Reshaping a minibinder against a Methylomagnum ishizawai restriction endonuclease

The starting design is a 64-residue minibinder that lays two helices and an N-terminal loop against its target, a restriction endonuclease from Methylomagnum ishizawai. All structures and effects on binding described here come from computation, with nothing measured in an experiment.

Target sequence, possibly one domain of the enzyme: MDWDHVWTDALLSDLPFKVELDQWGQIVMNPMKVRHVLMRNIISDQLKQVIAGYGKTLQCLPVMTPENVKMPDVVWFSPERYEQMMHSEISPIMPEVCVEVLAPGENVERLLHKKDLYLRGGAVEFWLCDDTGKLSFYDDLDVLEYSRLIPAFPHRVEPD

Starting binder sequence: DYYEDDLPEAKELVVRLVRLHRRLRRAVRDGEGSPEEIARLERQIEEVKARMHEIHEEAERAHQ

This is the structural model for those sequences.
């Protein structure tokens, strides 16, 4: 199946689903539930506030990984990496920060697998937000007490 | 707990949506599609998207 025009033409952009591909090119879909969307928006807004215009924060960006196209919930690019991807519909490079928000009932092991994919693919940090709003930060070696890239980001965000 | 297993119709609809989009691009770009065929393909795409929104709403209600 030819996927090039799917993202280029924004065919899926108005649908309430996260659409990803596995390593075999098979479709992996998740509905975007209201609580998950709210939490994702809160994290994105907090990140934009903390970085004060440095780099670029995006939501649900399709990114090429070692396991085909994935859509991290929130990403942050340094200015350098953003310039390299800004004309692409599917980012050919990993952002420095990838954030995944745990959906209600979702197995956290699936998100920890994505952590491995993103870090192997070139991300510097992976952030996991659980269903209570608690942040866990990781790099390729360890769990971090706080983000080294964005140390002002809090360990908890509150849904409004 | 895996949303993929709960949404087989939505996966099939994404495949159909991609195929309809490809046909529409050919009809427009190659100039061989009549205005009627192009309009029909556009309507079919919107119908698929509407059904996907319905599936999402049904899934939301089922988890209430």
């Amino acid at each position: 199946m030819d996927w090039d025009h799917v993202w280029t033409d924004a065919l899926l952009s108005d649908l309430p689903f996260k659409v990803e591909l596995d390593q075999w090119g098979q479709i992996v879909m998740n509905p975007m539930k209201v609580r998950h969307v709210l939490m994702r928006n809160i994290i994105s807004d907090q990140l934009k506030q903390v970085i004060a215009g440095y780099g670029k924060t995006l939501q649900c960006l399709p990114v090429m990984t070692p396991e085909n196209v994935k859509m991290p919930d929130v990403v942050w690019f340094s200015p350098e990496r953003y310039e390299q991807m800004m004309h692409s519909e599917i980012s050919p490079i990993m952002p420095e920060v990838c954030v995944e928000v745990l959906a209600p009932g979702e197995n956290v092991e699936r998100l920890l697998h994505k952590k491995d994919l993103y870090l192997r693919g070139g991300a510097v940090e992976f952030w996991l937000c659980d269903d209570t709003g608690k942040l866990s930060f990781y790099d390729d070696l360890d769990v971090l007490e706080y983000s080294r890239l964005i140390p002002a980001f809090p360990h908890r965000v509150e849904p409004d | 707990d895996y949303y993929e297993d709960d949404l087989p119709e939505a996966k099939e609809l994404v495949v159909r949506l991609v195929r309809l989009h490809r046909r529409l691009r050919r009809a427009v770009r190659d100039g061989e599609g009549s205005p009627e065929e192009i309009a029909r393909l556009e309507r079919q795409i919107e119908e698929v998207k509407a059904r996907m929104h319905e599936i999402h709403e049904e899934a939301e209600r089922a988890h209430q």

On the binder's first helix, A10, K11 and V14 cover a hydrophobic patch around target M29, while H21 and R25 reach target D9. On the second helix, K49 pairs with target D14, and M52 and H56 lie against target F17. In the loop, binder Y3 and L7 meet target P31.

Round 1 makes the replacements H21T/I55A, and the variant is far less likely to bind, by the model. Binder H21 hydrogen-bonds to target D9 and rests against target L11, whereas binder I55 only grazes target F17. Threonine may be too short to do the histidine's job, but the variant cannot be placed reliably and the two effects cannot be separated. The start remains the working design.

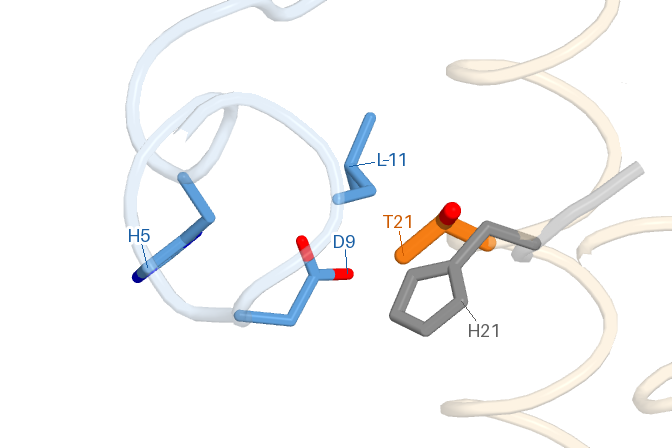
H21T, with the old side chain in gray, the new one in orange and target H5, D9 and L11 in blue. Throughout, dashed lines are the polar contacts of just the one model drawn; only those that persist from model to model count as bonds in the text.

Round 2 tries D1R/K49F, which is predicted to weaken binding. Binder D1 has no stable partner here, but K49 forms a salt bridge with target D14 and a hydrogen bond to the backbone of target L11. A phenylalanine side chain can make neither, a plausible cost, though no dependable complex emerges to confirm it. Both replacements are dropped.

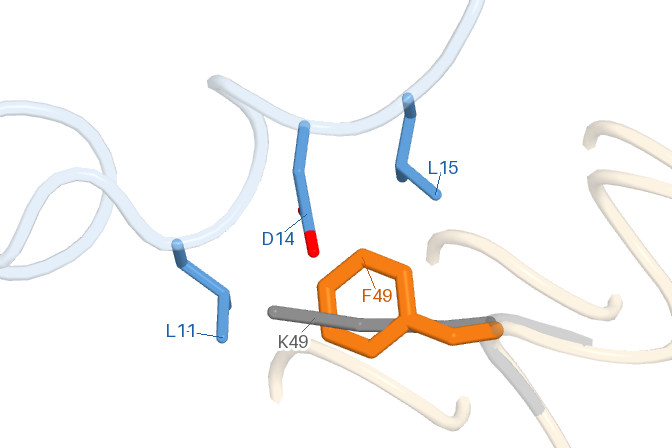
K49F beside target L11, D14 and L15, with the variant overlaid on the earlier pose.

Round 3 introduces D5L/H21K/M52L and is expected to enhance affinity greatly. Where binder D5 had no lasting contact, L5 lies against target F17 and P31, and its backbone hydrogen-bonds to that of target M29. Binder K21 leaves the histidine's partner, target D9, for a salt bridge with target D14 and a hydrogen bond to the backbone of target L11. Binder L52 covers target L15 and F17 as methionine did.

The whole binder also shifts. Its Y2 now engages target N30 and P104, while some old contacts, including binder A10 with target F17, disappear. Leucine on a nonpolar patch and lysine beside a carboxylate both make chemical sense, but the credit belongs to the set, which becomes the working design.

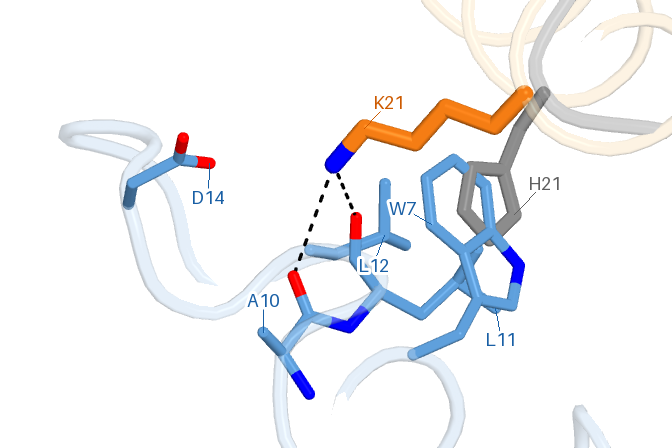
H21K near target W7, L11 and D14, with the old binder overlaid on the new pose.

In round 4, the D1S variant is predicted to bind much more weakly. Since the shift, binder D1 sits against target K33 and P104, and with serine the model finds no convincing arrangement. A negative charge near the target lysine may help to locate the loop, so a position that began without a partner can come to matter. D1 stays.

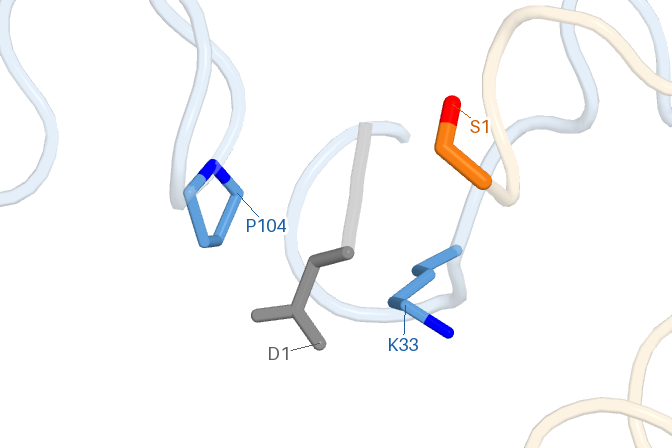
D1S beside target K33 and P104, with the variant overlaid on the earlier pose.

Round 5 tests R22K/I55V, which is far inferior by the score. Binder R22 forms a salt bridge with target E89, while K22 lies against target H5 instead. Binder V55 brushes target F17 just as isoleucine did. The lost bridge is the likelier cause, suggesting that equal charge does not make up for arginine's reach and shape. Neither replacement is kept.

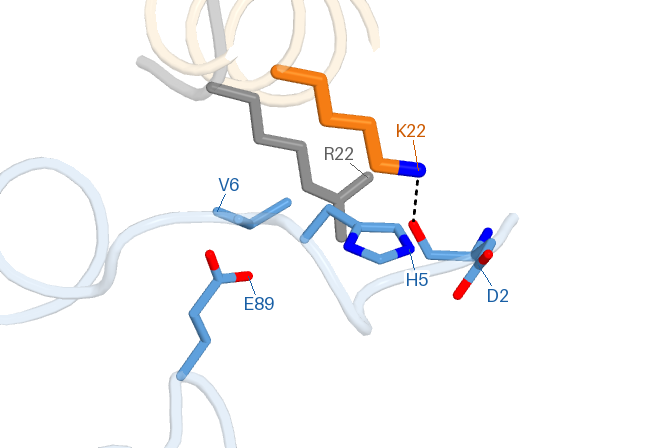
R22K with target D2, H5, V6 and E89.

Round 6 makes K21R, and predicted binding is essentially unchanged. Arginine reproduces the lysine's salt bridge to target D14, along with its packing and backbone hydrogen bond at target L11. Either long, positive side chain appears to serve here, and the working design retains K21.

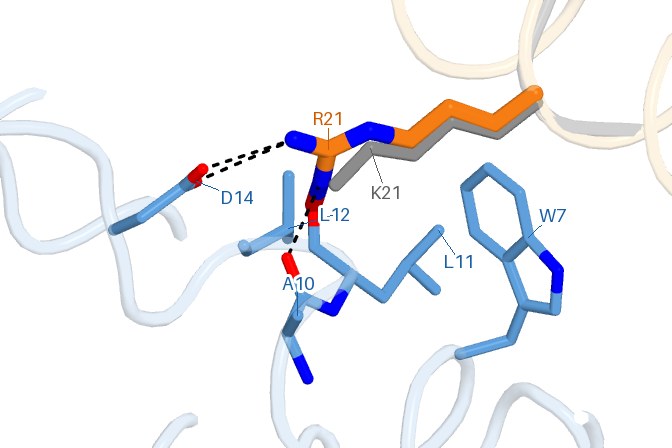
K21R with target W7, A10, L11, L12 and D14.

Round 7 brings S34T/H56Y, which is predicted to strengthen binding. Like the histidine, binder Y56 lies against target P16, F17 and P31 and hydrogen-bonds to the backbone of target M32. Binder position 34 has no regular partner before or after. Elsewhere, binder V18, R29 and E60 gain contact with target L11, W3 and K33, respectively. The larger ring may fit better between the prolines and phenylalanine, although it is not tested alone. Both replacements carry forward.

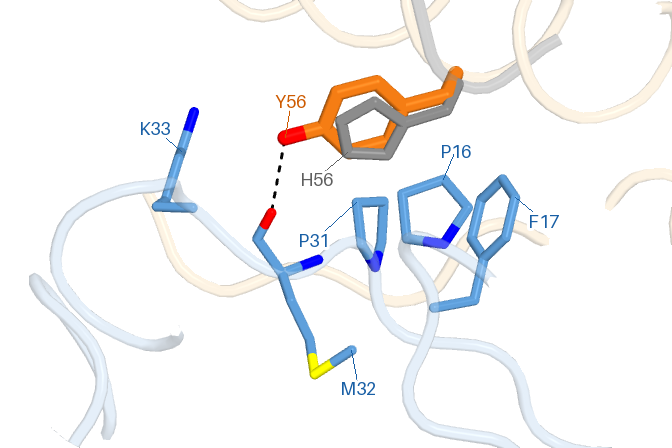
H56Y with target P16, F17, P31, M32 and K33.

In round 8, E12R is expected to reduce affinity. Neither side chain engages the target consistently, yet binder L5, V18 and R29 lose their contacts with target P31, L11 and W3, respectively. Reversing a charge on the first helix may disturb its seating indirectly. E12 is retained.

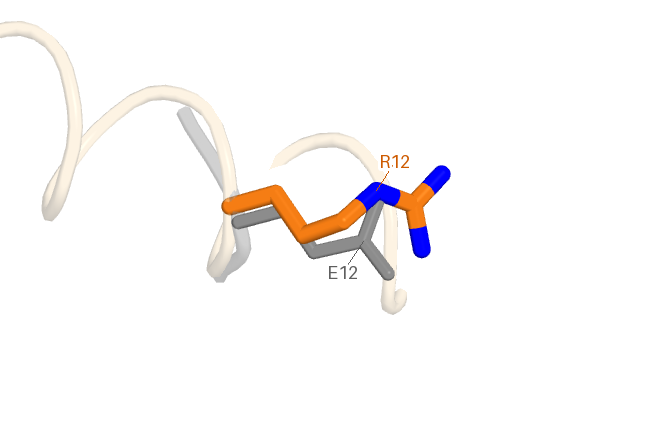
E12R, with no target residue near enough to draw.

Round 9 tries A10R, leaving the binder much less likely to bind, by the model. Binder A10 sits against target M29, and the arginine variant has no trustworthy placement. A long, charged side chain probably cannot fit where a methyl group meets this hydrophobic surface. Alanine stays.

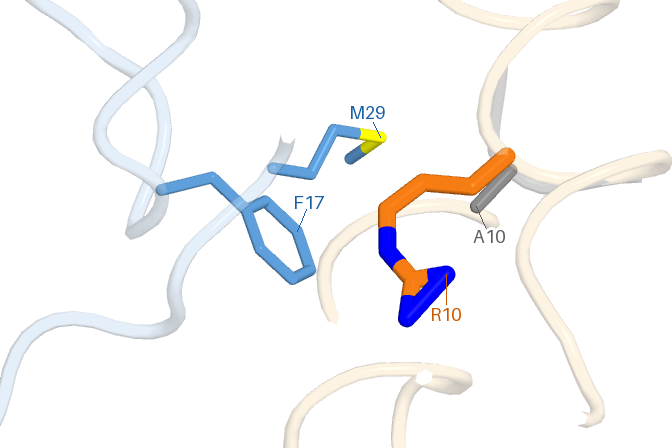
A10R beside target F17 and M29, with the variant overlaid on the earlier pose.

Round 10 pairs E4L/L52A and is predicted to weaken binding sharply. Binder E4 touches target V28, and binder L52 covers target L15 and F17. Alanine would plausibly leave a gap over that patch, but the variant's position is uncertain and the loop replacement could also contribute. The pair is discarded.

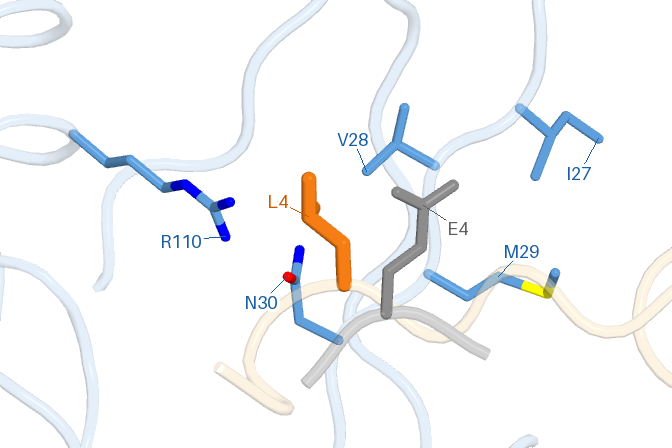
E4L with target I27, V28, M29, N30 and R110.

Round 11, Y3E/K21L, is far inferior by the score. Binder Y3 lies against target P31 and uses its backbone to hydrogen-bond with target N30. Glutamate removes the ring, while leucine cannot supply the polar bonds that binder K21 makes to target D14 and L11. Either loss could matter, and the model settles on no clear complex. The working design is unchanged.

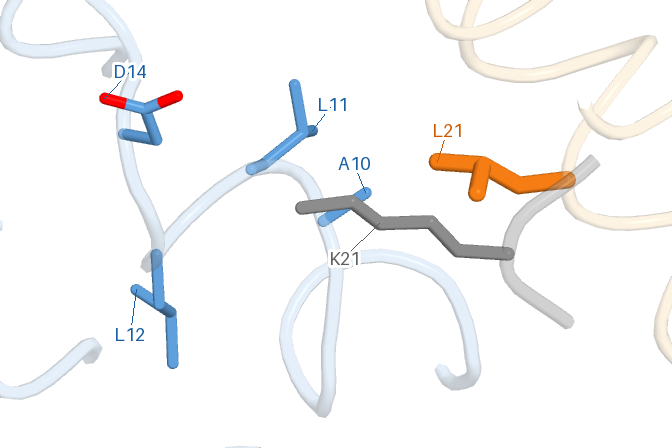
K21L with target A10, L11, L12 and D14.

In round 12, the L7D variant is predicted to bind more tightly. Binder L7 touched target F17 and P31 at the start, but binder L5 now occupies that patch, and neither leucine nor aspartate at position 7 holds a contact. The contacts therefore do not explain the gain. Aspartate might suit an exposed site just ahead of a helix, and it joins the working design.

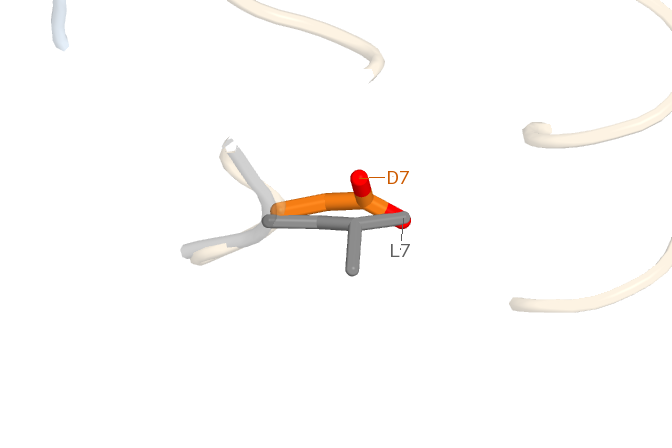
L7D, with no target residue close enough to show.

Round 13 tests H53Y, which comes out about level by the score. Tyrosine keeps the histidine's contact with target P16 and adds a hydrogen bond to the backbone of target D14. An extra hydrogen bond need not help, perhaps because it merely replaces one to water. H53 remains.

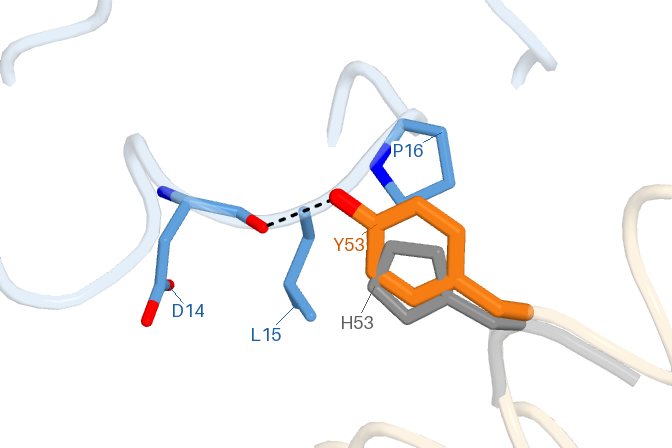
H53Y with target D14, L15 and P16.

Round 14 makes K11R/R25A and is expected to reduce affinity substantially. Binder R11 preserves the lysine's packing and hydrogen bond at target I27. Binder R25, however, lies along target W7, hydrogen-bonds to the backbone of target H87 and pairs with target E89, and alanine gives all of this up. Binder R22 also stops packing against target E89. The visible losses point to position 25, and neither replacement is adopted.

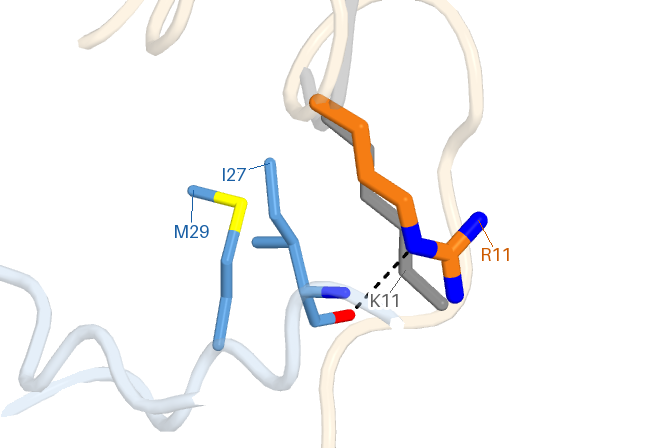
K11R with target I27 and M29.

Round 15 tries K11R/R25Q, and the variant is predicted to bind far more weakly. Binder R11 again holds target I27, while the uncharged Q25 only skims target E89. A polar side chain seems unable to stand in for arginine, although K11R is present in both rounds and cannot be cleared. K11 and R25 stay.

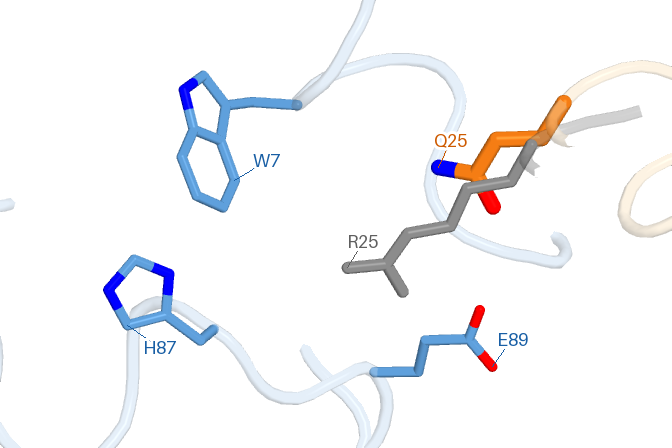
R25Q with target W7, H87 and E89.

Round 16 combines Y2D/H53Y and is inferior by the score. Binder Y2 lies against target N30, E106 and R110, with hydrogen bonds to target N30 and, backbone to backbone, target P104. Aspartate loses these and puts a negative charge near target E106. Binder Y53 behaves as it did alone, when it made little difference, so Y2D is the probable cause. The pair is set aside.

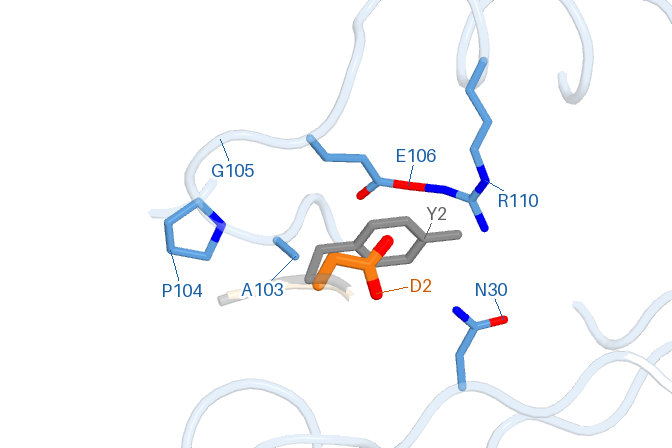
Y2D with target N30, P104, E106 and R110.

Round 17 introduces Y2N/L17R/Y56L, which is predicted to weaken binding greatly. Binder N2 touches only target A103, and binder L56 keeps its hydrophobic partners but loses the hydrogen bond to target M32. Binder R17 still meets target L15 and adds a salt bridge to target D14. The binder shifts, parting its R22 from target E89 and its R25 from target W7. The new bridge apparently cannot offset these losses, and none of the replacements is kept.

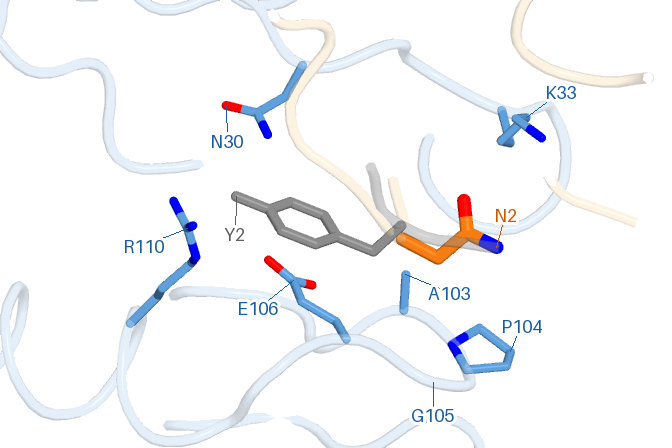
Y2N with target N30, K33, A103, P104, E106 and R110.

Round 18 tests D1E/L5F/E60D, and the variant is far less likely to bind, by the model. Binder F5 keeps target F17 and the backbone bond to target M29, but its packing moves from target P31 to M29, and binder L52 loses target F17. Binder D60 retains the salt bridge to target K33 without the packing, while binder position 1 stays in only glancing contact. The bulkier ring may crowd the patch, though its effect is not isolated. The set is rejected.

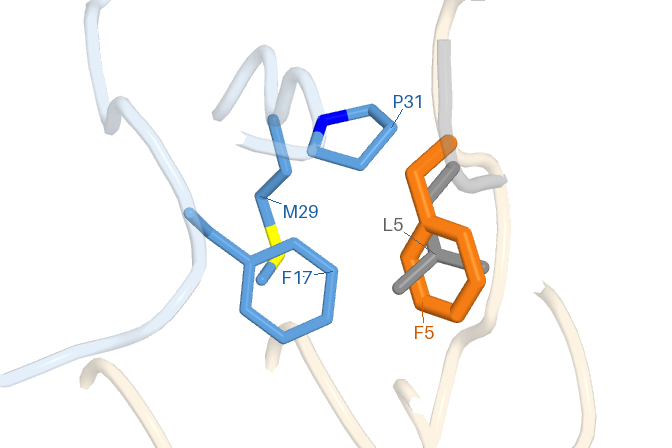
L5F with target F17, M29 and P31.

The best design overall is the working design from round 12, carrying D5L/L7D/H21K/S34T/M52L/H56Y. It is predicted to bind far more tightly than the start, and its interface is modelled with confidence.

Final binder sequence: DYYELDDPEAKELVVRLVRLKRRLRRAVRDGEGTPEEIARLERQIEEVKARLHEIYEEAERAHQ

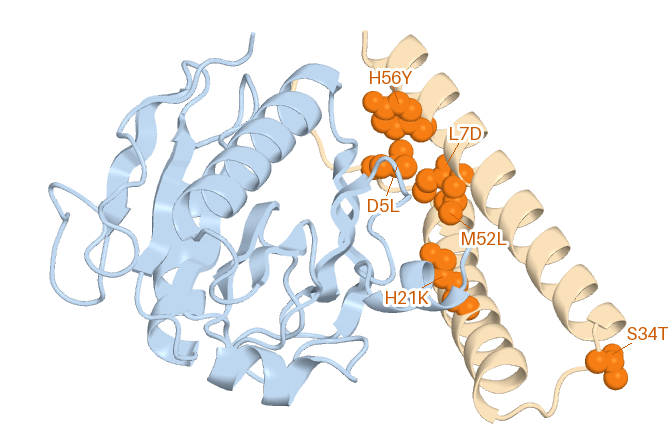
The final complex, with the target in pale blue, the binder in pale orange and side chains that differ from the start as orange spheres.

Against this target, the predictions favor closely fitted cover of the hydrophobic surface formed by its L15, P16, F17, M29 and P31. On the binder, that means leucine at 5 and 52, a small residue at 10, and a ring that can also hydrogen-bond at 56. In the loop, they favor tyrosine at 2, backbone hydrogen bonds to target M29, N30 and P104, and aspartate at 1 and 7 despite little or no direct contact.

Around that surface, they favor complementary charges on the binder: lysine or arginine at 21 and lysine at 49 for target D14, arginines at 22 and 25 for target E89, and glutamate at 60 for target K33. They disfavor arginine at binder 10 or 12, an acid beside target E106, and shortening or neutralizing the arginines that reach target E89. The preferences at binder 1, 7, 10 and 12, and the tolerance for arginine at 21, rest on single replacements, while the others are inferred from contacts and combined changes.